The target is a redoxin domain-containing protein from Actinomycetes.

Target sequence: IRGLHCPVCRKQLSELDKRLTDLREAGVGRVVAVSMESAERSAQLVEQWHLDNLPVAHGLSEEAARDWGLHLSHAIKDGEPDVFNEPGMFVLDQDGTLFWSSVASMPFGRPAVDDLIAGLRFVQKHDYPARGAA

Starting nanobody, numbered sequentially along the chain: QVQLVESGGGLVQPGGSLRLSCAASGFTFSDFAMSWVRQAPGEGFEWVSSINLGGSTKDGDSAKGRFTTSRDDAKNTLYLQMSNLQPEDTGVYYCATTVFLGRYRLALSWGQGTQVTVSS

Predicted structure:
């Protein structure tokens, strides 16, 4: 996620926090949100957004963000960090192999939580393989 | 509410030993990797060691050969056994809940820290 300055991130994470049981039932063992935020700003984010159940990691480096294929942005207004990552979603299997990814250059156009859960249920029901591996 | 409470710090002579403990509560301890991180006076944070769910460890360069990290999932406790301590090991030692992102380590939560002072 982009960070504390992002209301679209707030909406997405607030929904994910309420849907962790649905994700577990769809076969997801662990869900973690990740940002480049400091420990202090990440703690503020968790408190202000009432993320009582969703783990939130902080301190994603610029190197790590680029290595995972995330886009980075510079601040364009006050209240934004000097540099931060744009959104990405990564679903990994148990050995750490990438199964499903979605990367955006904008705060918009993220997988809807309902679509993610429906897709994961389909994958589980049909033993559907990872795609995009060609 | 996630809580991490470090203990076992203190003043020790050069060459001495200490065992640090981190008591965890408010989450399923066995589901997360854990790390020890330290901060010397006036310095940045340094990752000392990490231990994953299966108990395998990954040590930082400064800790190799002198420090042993272990976990007891039944007691929700992380340990750091430090030996042959030197003045440069002086600092605040933090327990952190950790996520691995490939080769990268990220923190979820931090404890308040315990002071370790190595002085003659």

Every structure and binding outcome here comes from computation, not experiment.

## Step 1: Leu108Pro

The binder's Leu108, in the CDR3 loop, rests against target Pro55, Val56 and Ala57. Is Leu108Pro favourable or unfavourable for binding?

Prediction: Strongly unfavourable. No reliable bound structure emerges. Proline shortens the side chain and constrains the backbone, probably spoiling the fit along this target strand. The starting sequence remains the working design.

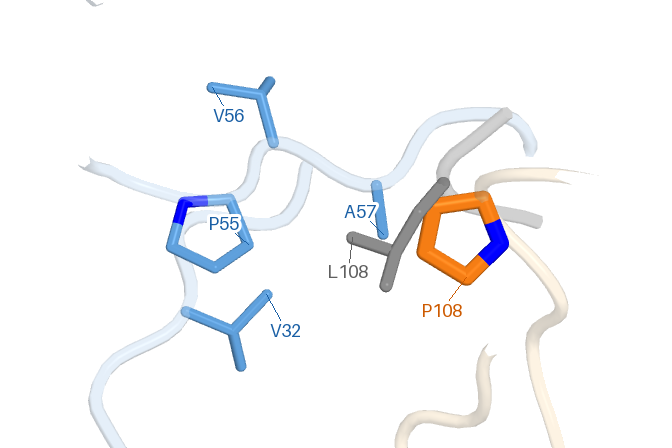
Leu108Pro near target Pro55, Val56 and Ala57, with the old side chain gray, the new one orange and target residues blue. Only one of the repeated predictions is pictured each time, with dashes for its possible hydrogen bonds; the discussion ignores those that don't recur across predictions.

## Step 2: Leu106Met

The binder's Leu106, also in CDR3, contacts target Val34, Ala57 and Leu60. Imagine a version differing only by Leu106Met. How would its affinity compare?

Prediction: Lower affinity, with an uncertain placement on the target. Methionine is also hydrophobic, but its longer, flexible chain may fit this patch poorly. The mutation is dropped.

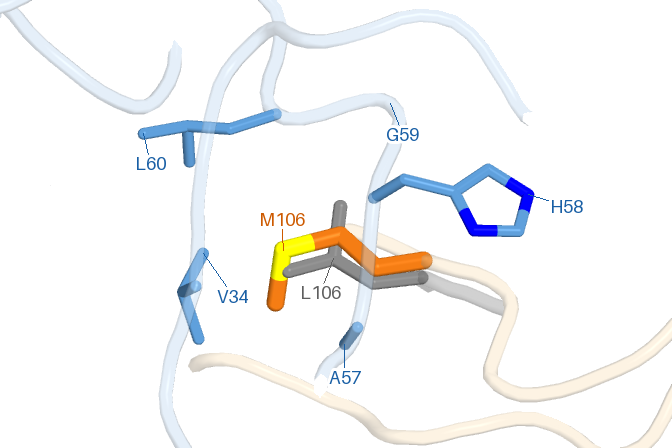
Leu106Met near target Val34, Ala57 and Leu60.

## Step 3: Gly102Asp and Ala107Val

In CDR3, Gly102 grazes target Trp68, while Ala107 hydrogen-bonds through its backbone to target His58. Do Gly102Asp and Ala107Val together make a better or a worse binder?

Prediction: A worse binder, without a dependable pose. Aspartate adds charge and restricts the loop, and valine adds branching beside the bonded backbone. Either could be responsible, and neither is kept.

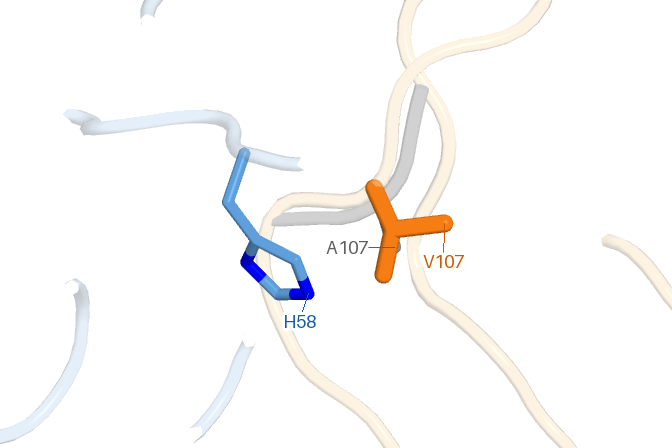
Ala107Val beside target His58.

## Step 4: Ala107Gly

The binder's Ala107 pairs its backbone with that of target His58. Will Ala107Gly let the binder engage the target more strongly?

Prediction: No, far less strongly, and the complex is no longer modelled with confidence. Glycine can form the same bonds, but its flexibility may leave the backbone less ready to make them. Alanine stays.

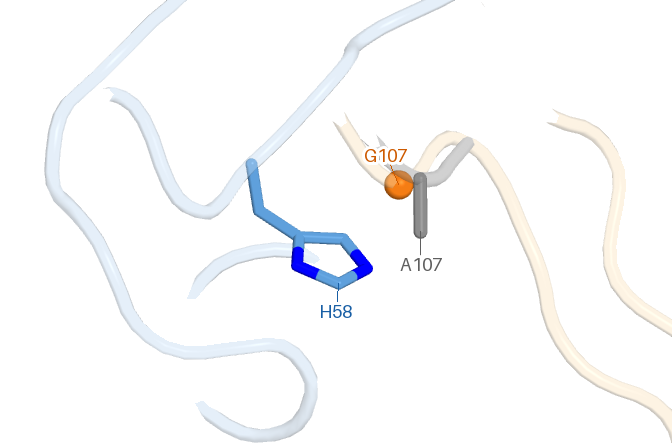
Ala107Gly beside target His58.

## Step 5: Arg103Tyr

Arg103 in CDR3 forms a salt bridge with Glu63 on a target helix. Does Arg103Tyr compromise binding?

Prediction: Yes, severely. No convincing pose is found. Replacing a positive charge with a neutral ring probably forfeits attraction to this acidic surface, and the mutation is discarded.

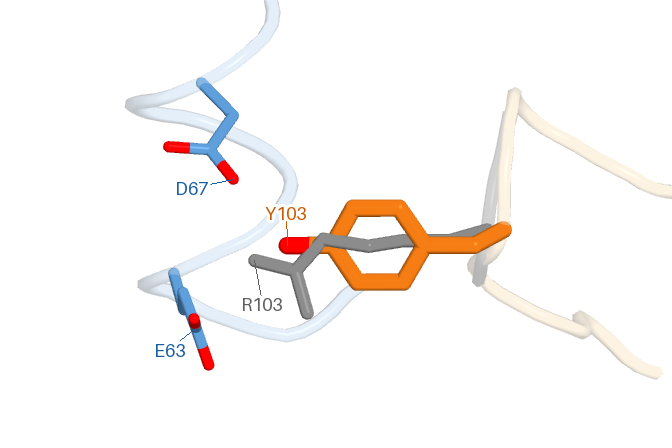
Arg103Tyr near target Glu63 and Asp67.

## Step 6: Leu108Phe

The binder's Leu108 lies on target Pro55, Val56 and Ala57. For binding, is Leu108Phe an upgrade or a downgrade?

Prediction: An upgrade. Phenylalanine keeps those contacts, and the binder's Asp31 now leans against target Arg30. The broad ring probably covers the nonpolar patch more fully. Phe108 joins the working design.

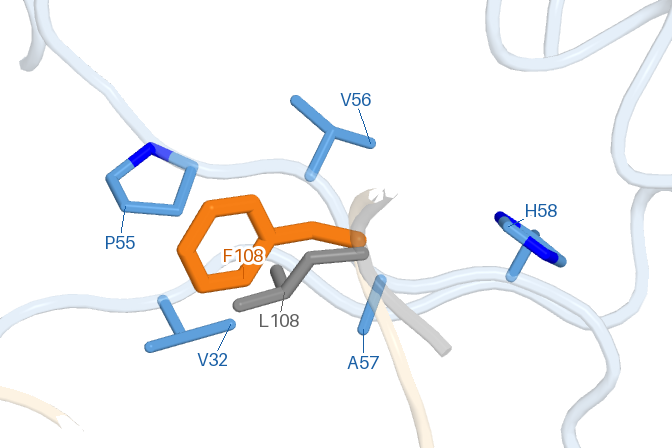
Leu108Phe near target Val32, Pro55, Val56 and Ala57.

## Step 7: Arg103Lys

In the working design, Arg103 forms salt bridges with target Glu63 and Asp67. Is Arg103Lys favourable or unfavourable?

Prediction: Favourable. Lysine only brushes those acids, so the contacts do not explain the gain. Taken with the tyrosine result, this suggests that positive charge matters more here than a fixed salt bridge. Lys103 is carried forward.

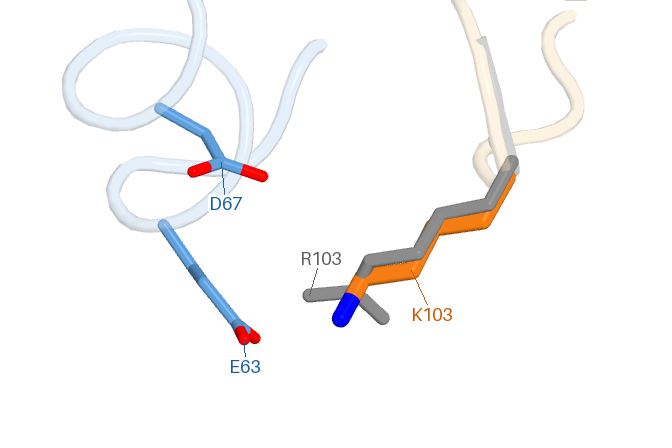
Arg103Lys near target Glu63 and Asp67.

## Step 8: Phe32Glu and Leu106Ala

The binder's Phe32, in CDR1, contacts target Val32 and Pro55, and its Leu106 contacts target Ala57 and Leu60. With both Phe32Glu and Leu106Ala, how would affinity compare?

Prediction: Lower affinity. Glu32 forms a salt bridge with target Arg30, but Ala106 only skims target Val34, Ala57 and His58. The binder's Phe108 gains contact with target Arg30 and Val32, while its Val99 loses target Val32. Lost hydrophobic packing may outweigh the new bridge, though the mutations cannot be judged separately. The pair is dropped.

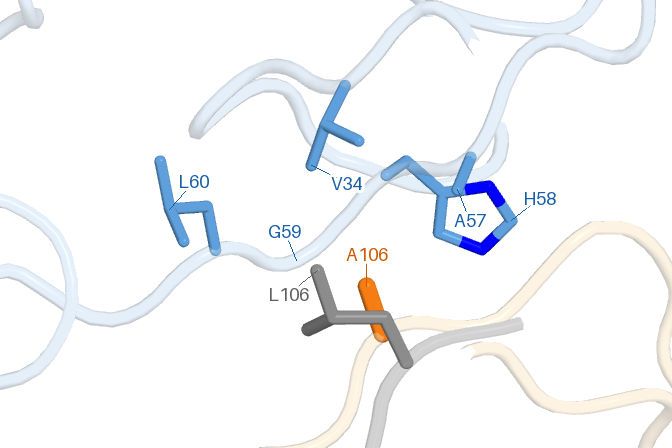
Leu106Ala near target Val34, Ala57, His58 and Leu60.

## Step 9: Ala107Tyr

The binder's Ala107 still holds target His58 through its backbone. Does Ala107Tyr make a better or a worse binder?

Prediction: A much worse binder, with no trustworthy bound structure. The loop, as it stands, may be unable to accommodate a large ring and keep its backbone pairing. The working design is unchanged.

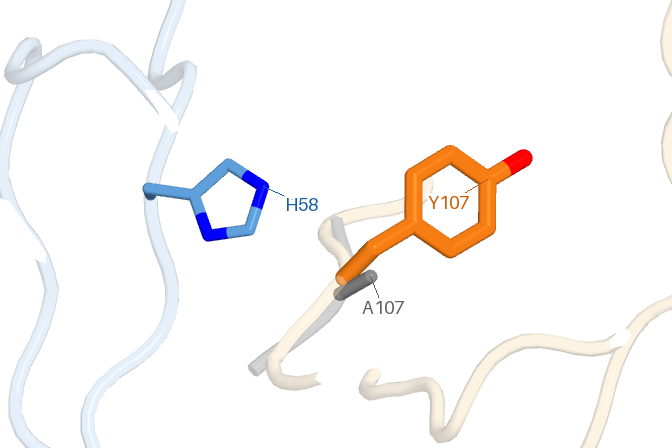
Ala107Tyr beside target His58.

## Step 10: Leu106Ala and Ala107Tyr

The binder's Leu106 sits against target Ala57 and Leu60, and its Ala107 bonds to target His58. Will Leu106Ala with Ala107Tyr let it engage more strongly?

Prediction: Yes, more strongly. Tyr107 preserves the backbone bonds and also packs against target His58, while Ala106 lightly touches target Val34, Ala57, His58 and Leu60. Contact with target Val32 passes from the binder's Val99 to its Phe108.

Tyrosine fares badly next to Leu106, so its effect depends on its neighbour. Shrinking residue 106 may let the loop settle in a way that admits the ring. Both mutations enter the working design.

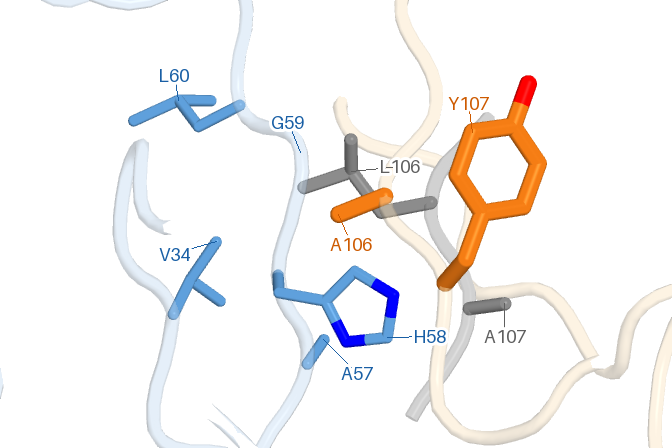
Leu106Ala and Ala107Tyr near target Val34, Ala57, His58 and Leu60.

## Step 11: Leu53Thr

The binder's Leu53, in CDR2, makes no lasting contact with the target. Does Leu53Thr compromise binding?

Prediction: No, binding is about the same. Threonine also stays clear of the target, which probably explains why the added polarity matters little. The working design keeps leucine.

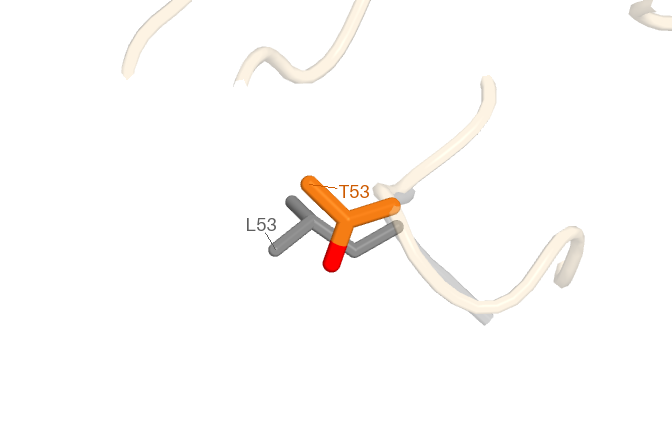
Leu53Thr, with no target residue close enough to be drawn.

## Step 12: Phe32Glu and Leu53Thr

The binder's Phe32 now only grazes target Arg30, and its Leu53 remains out of contact. Is Phe32Glu with Leu53Thr an upgrade or a downgrade?

Prediction: An upgrade. Glu32 forms a salt bridge with target Arg30, and Thr53 makes no steady contact. Since Leu53Thr alone looks neutral, glutamate is the likely source of the gain. Unlike in step 8, the phenylalanine has little packing to give up. Both mutations are kept.

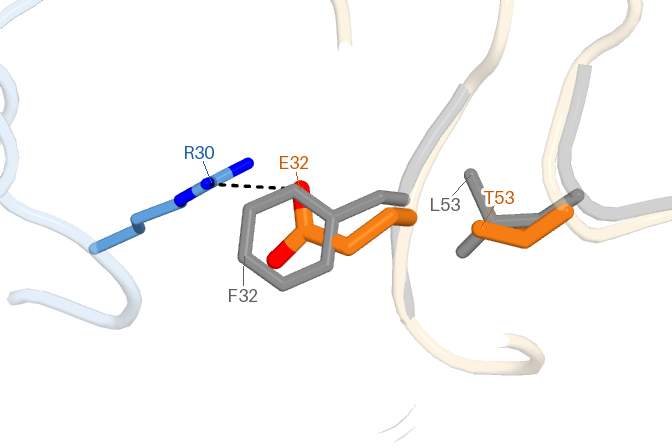
Phe32Glu and Leu53Thr, with target Arg30.

## Step 13: Phe108Tyr

The binder's Phe108 covers target Val32, Pro55, Val56 and Ala57. Is Phe108Tyr favourable or unfavourable?

Prediction: Strongly unfavourable. Tyrosine touches the same residues, so the contacts offer no explanation. Its hydroxyl may be costly to bury against a nonpolar surface. Phenylalanine stays.

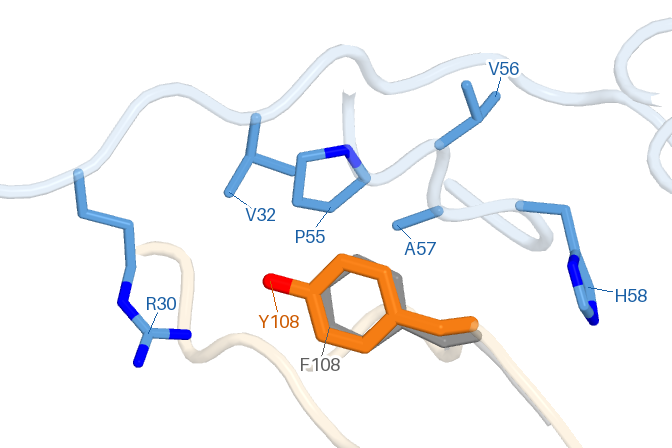
Phe108Tyr near target Val32, Pro55, Val56 and Ala57.

## Step 14: Tyr104Trp and Phe108Trp

Tyr104 in CDR3 lies along target Glu63, Ala64 and Asp67, hydrogen-bonding to Asp67, while Phe108 spans target Val32 and Pro55 to Ala57. How would affinity compare with both Tyr104Trp and Phe108Trp?

Prediction: Much lower affinity. Trp104 reproduces tyrosine's contacts, but Trp108 keeps only target Pro55 and Ala57, and the binder's Val99 regains target Val32. This hints that tryptophan is too large at 108, although Trp104 may share the blame. Neither is kept.

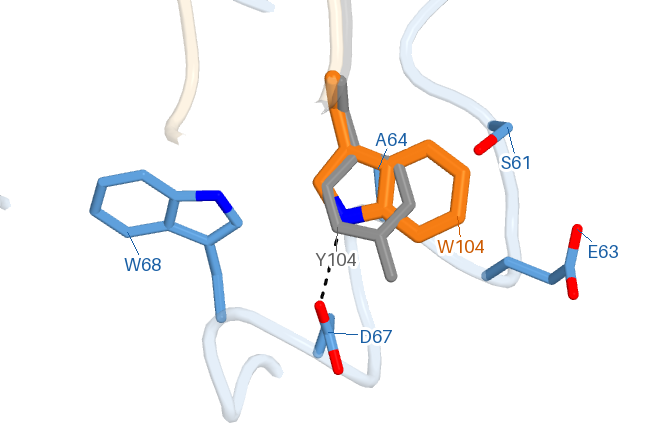
Tyr104Trp near target Glu63, Ala64 and Asp67.

## Step 15: Tyr107Pro

The binder's Tyr107 makes backbone hydrogen bonds with target His58. Does Tyr107Pro make a better or a worse binder?

Prediction: A far worse binder, lacking a reliable pose. Proline has no backbone NH to donate and bends the chain, which probably breaks the pairing. Tyr107 is retained.

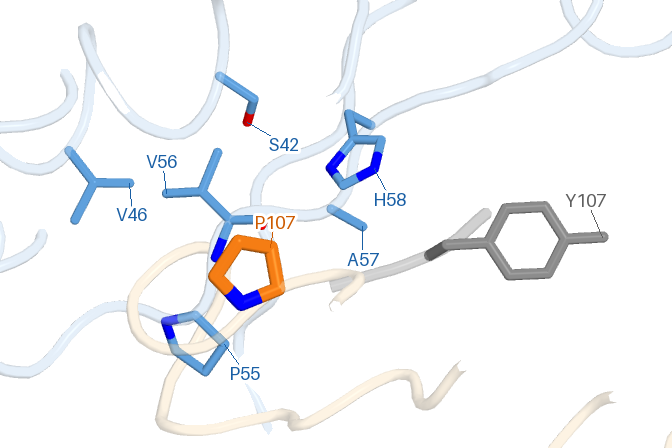
Tyr107Pro, laid onto the earlier design's pose, near target Val56, Ala57 and His58.

## Step 16: Tyr104Arg

The binder's Tyr104 rests on target Glu63, Ala64 and Asp67 and hydrogen-bonds to Asp67. Will Tyr104Arg let the binder engage more strongly?

Prediction: No, far less strongly, and its placement becomes uncertain. Although arginine complements the nearby acids in charge, this site seems to need a ring lying against the helix. The mutation is dropped.

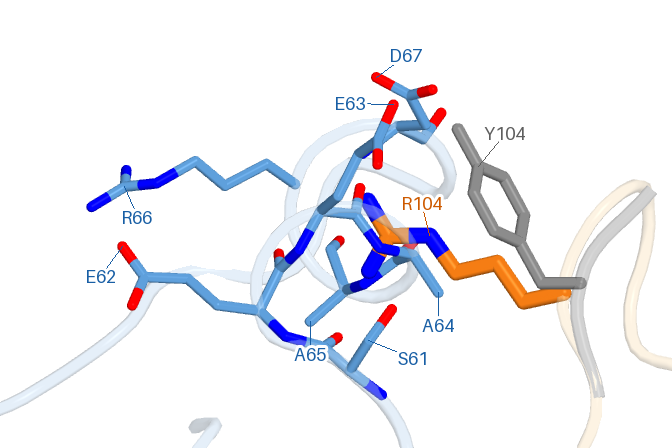
Tyr104Arg, laid onto the earlier design's pose, near target Glu63, Ala64 and Asp67.

## Step 17: Ala106Met

The binder's Ala106 makes only glancing contact with target Val34, Ala57, His58 and Leu60. Does Ala106Met compromise binding?

Prediction: Yes, badly, and no credible complex is obtained. Like leucine, methionine may be too bulky at 106 when Tyr107 is present. The working design keeps alanine.

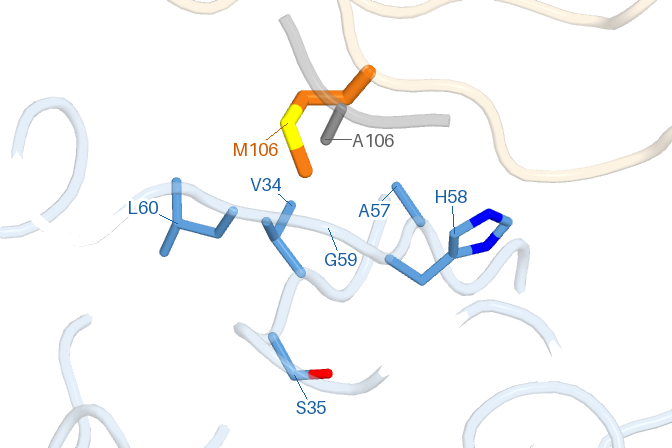
Ala106Met near target Val34, Ala57, His58 and Leu60.

## Step 18: Tyr104Arg and Tyr107Gln

The binder's Tyr104 contacts target Glu63, Ala64 and Asp67, and its Tyr107 bonds to target His58. Is Tyr104Arg with Tyr107Gln an upgrade or a downgrade?

Prediction: A large downgrade, with no well-defined pose. Tyr104Arg is already very damaging alone and could account for this. Glutamine does not rescue it, and its own effect is unknown. Both mutations are discarded.

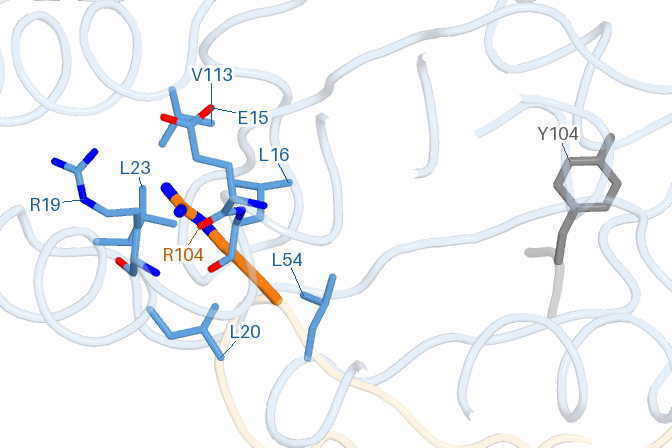
Tyr104Arg, laid onto the earlier design's pose, with target residues including Glu15, Leu16, Arg19 and Leu20.

## The resulting design

The best design is that of step 12, carrying Phe32Glu, Leu53Thr, Arg103Lys, Leu106Ala, Ala107Tyr and Leu108Phe. It is predicted to bind far better than the starting nanobody, and its interface is modelled with confidence.

Final sequence: QVQLVESGGGLVQPGGSLRLSCAASGFTFSDEAMSWVRQAPGEGFEWVSSINTGGSTKDGDSAKGRFTTSRDDAKNTLYLQMSNLQPEDTGVYYCATTVFLGKYRAYFSWGQGTQVTVSS

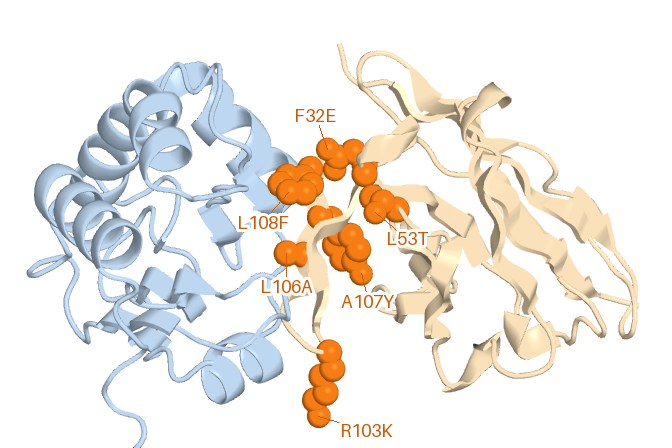
The whole final complex, with the target pale blue, the binder pale orange and the side chains that differ from the start as orange spheres.

## What this target wants

The predictions favour a binder whose CDR3 runs along the target strand from Val56 to His58. The backbone of binder residue 107 pairs with target His58, which also hydrogen-bonds to framework Trp110. Tyrosine at 107 is favoured together with alanine at 106, and phenylalanine at 108 is the best cover tried for target Val32, Pro55, Val56 and Ala57.

On the target helix, the predictions favour binder Tyr104 lying against Glu63, Ala64 and Asp67, with a positive neighbour at 103, preferably lysine. The binder's Leu101, never varied, contacts target Val34 and Trp68 and bonds to Trp68 through its backbone. In CDR1, glutamate at 32 suits target Arg30 once the phenylalanine there has little packing to lose. Binder position 53 appears to matter little.

The predictions argue against proline at 107 or 108, glycine at 107, methionine at 106, tyrosine at 103 or 108, arginine at 104, and tryptophans at 104 and 108 together. They also disfavour Tyr107 beside a bulky residue 106, so those neighbours are best chosen as a pair.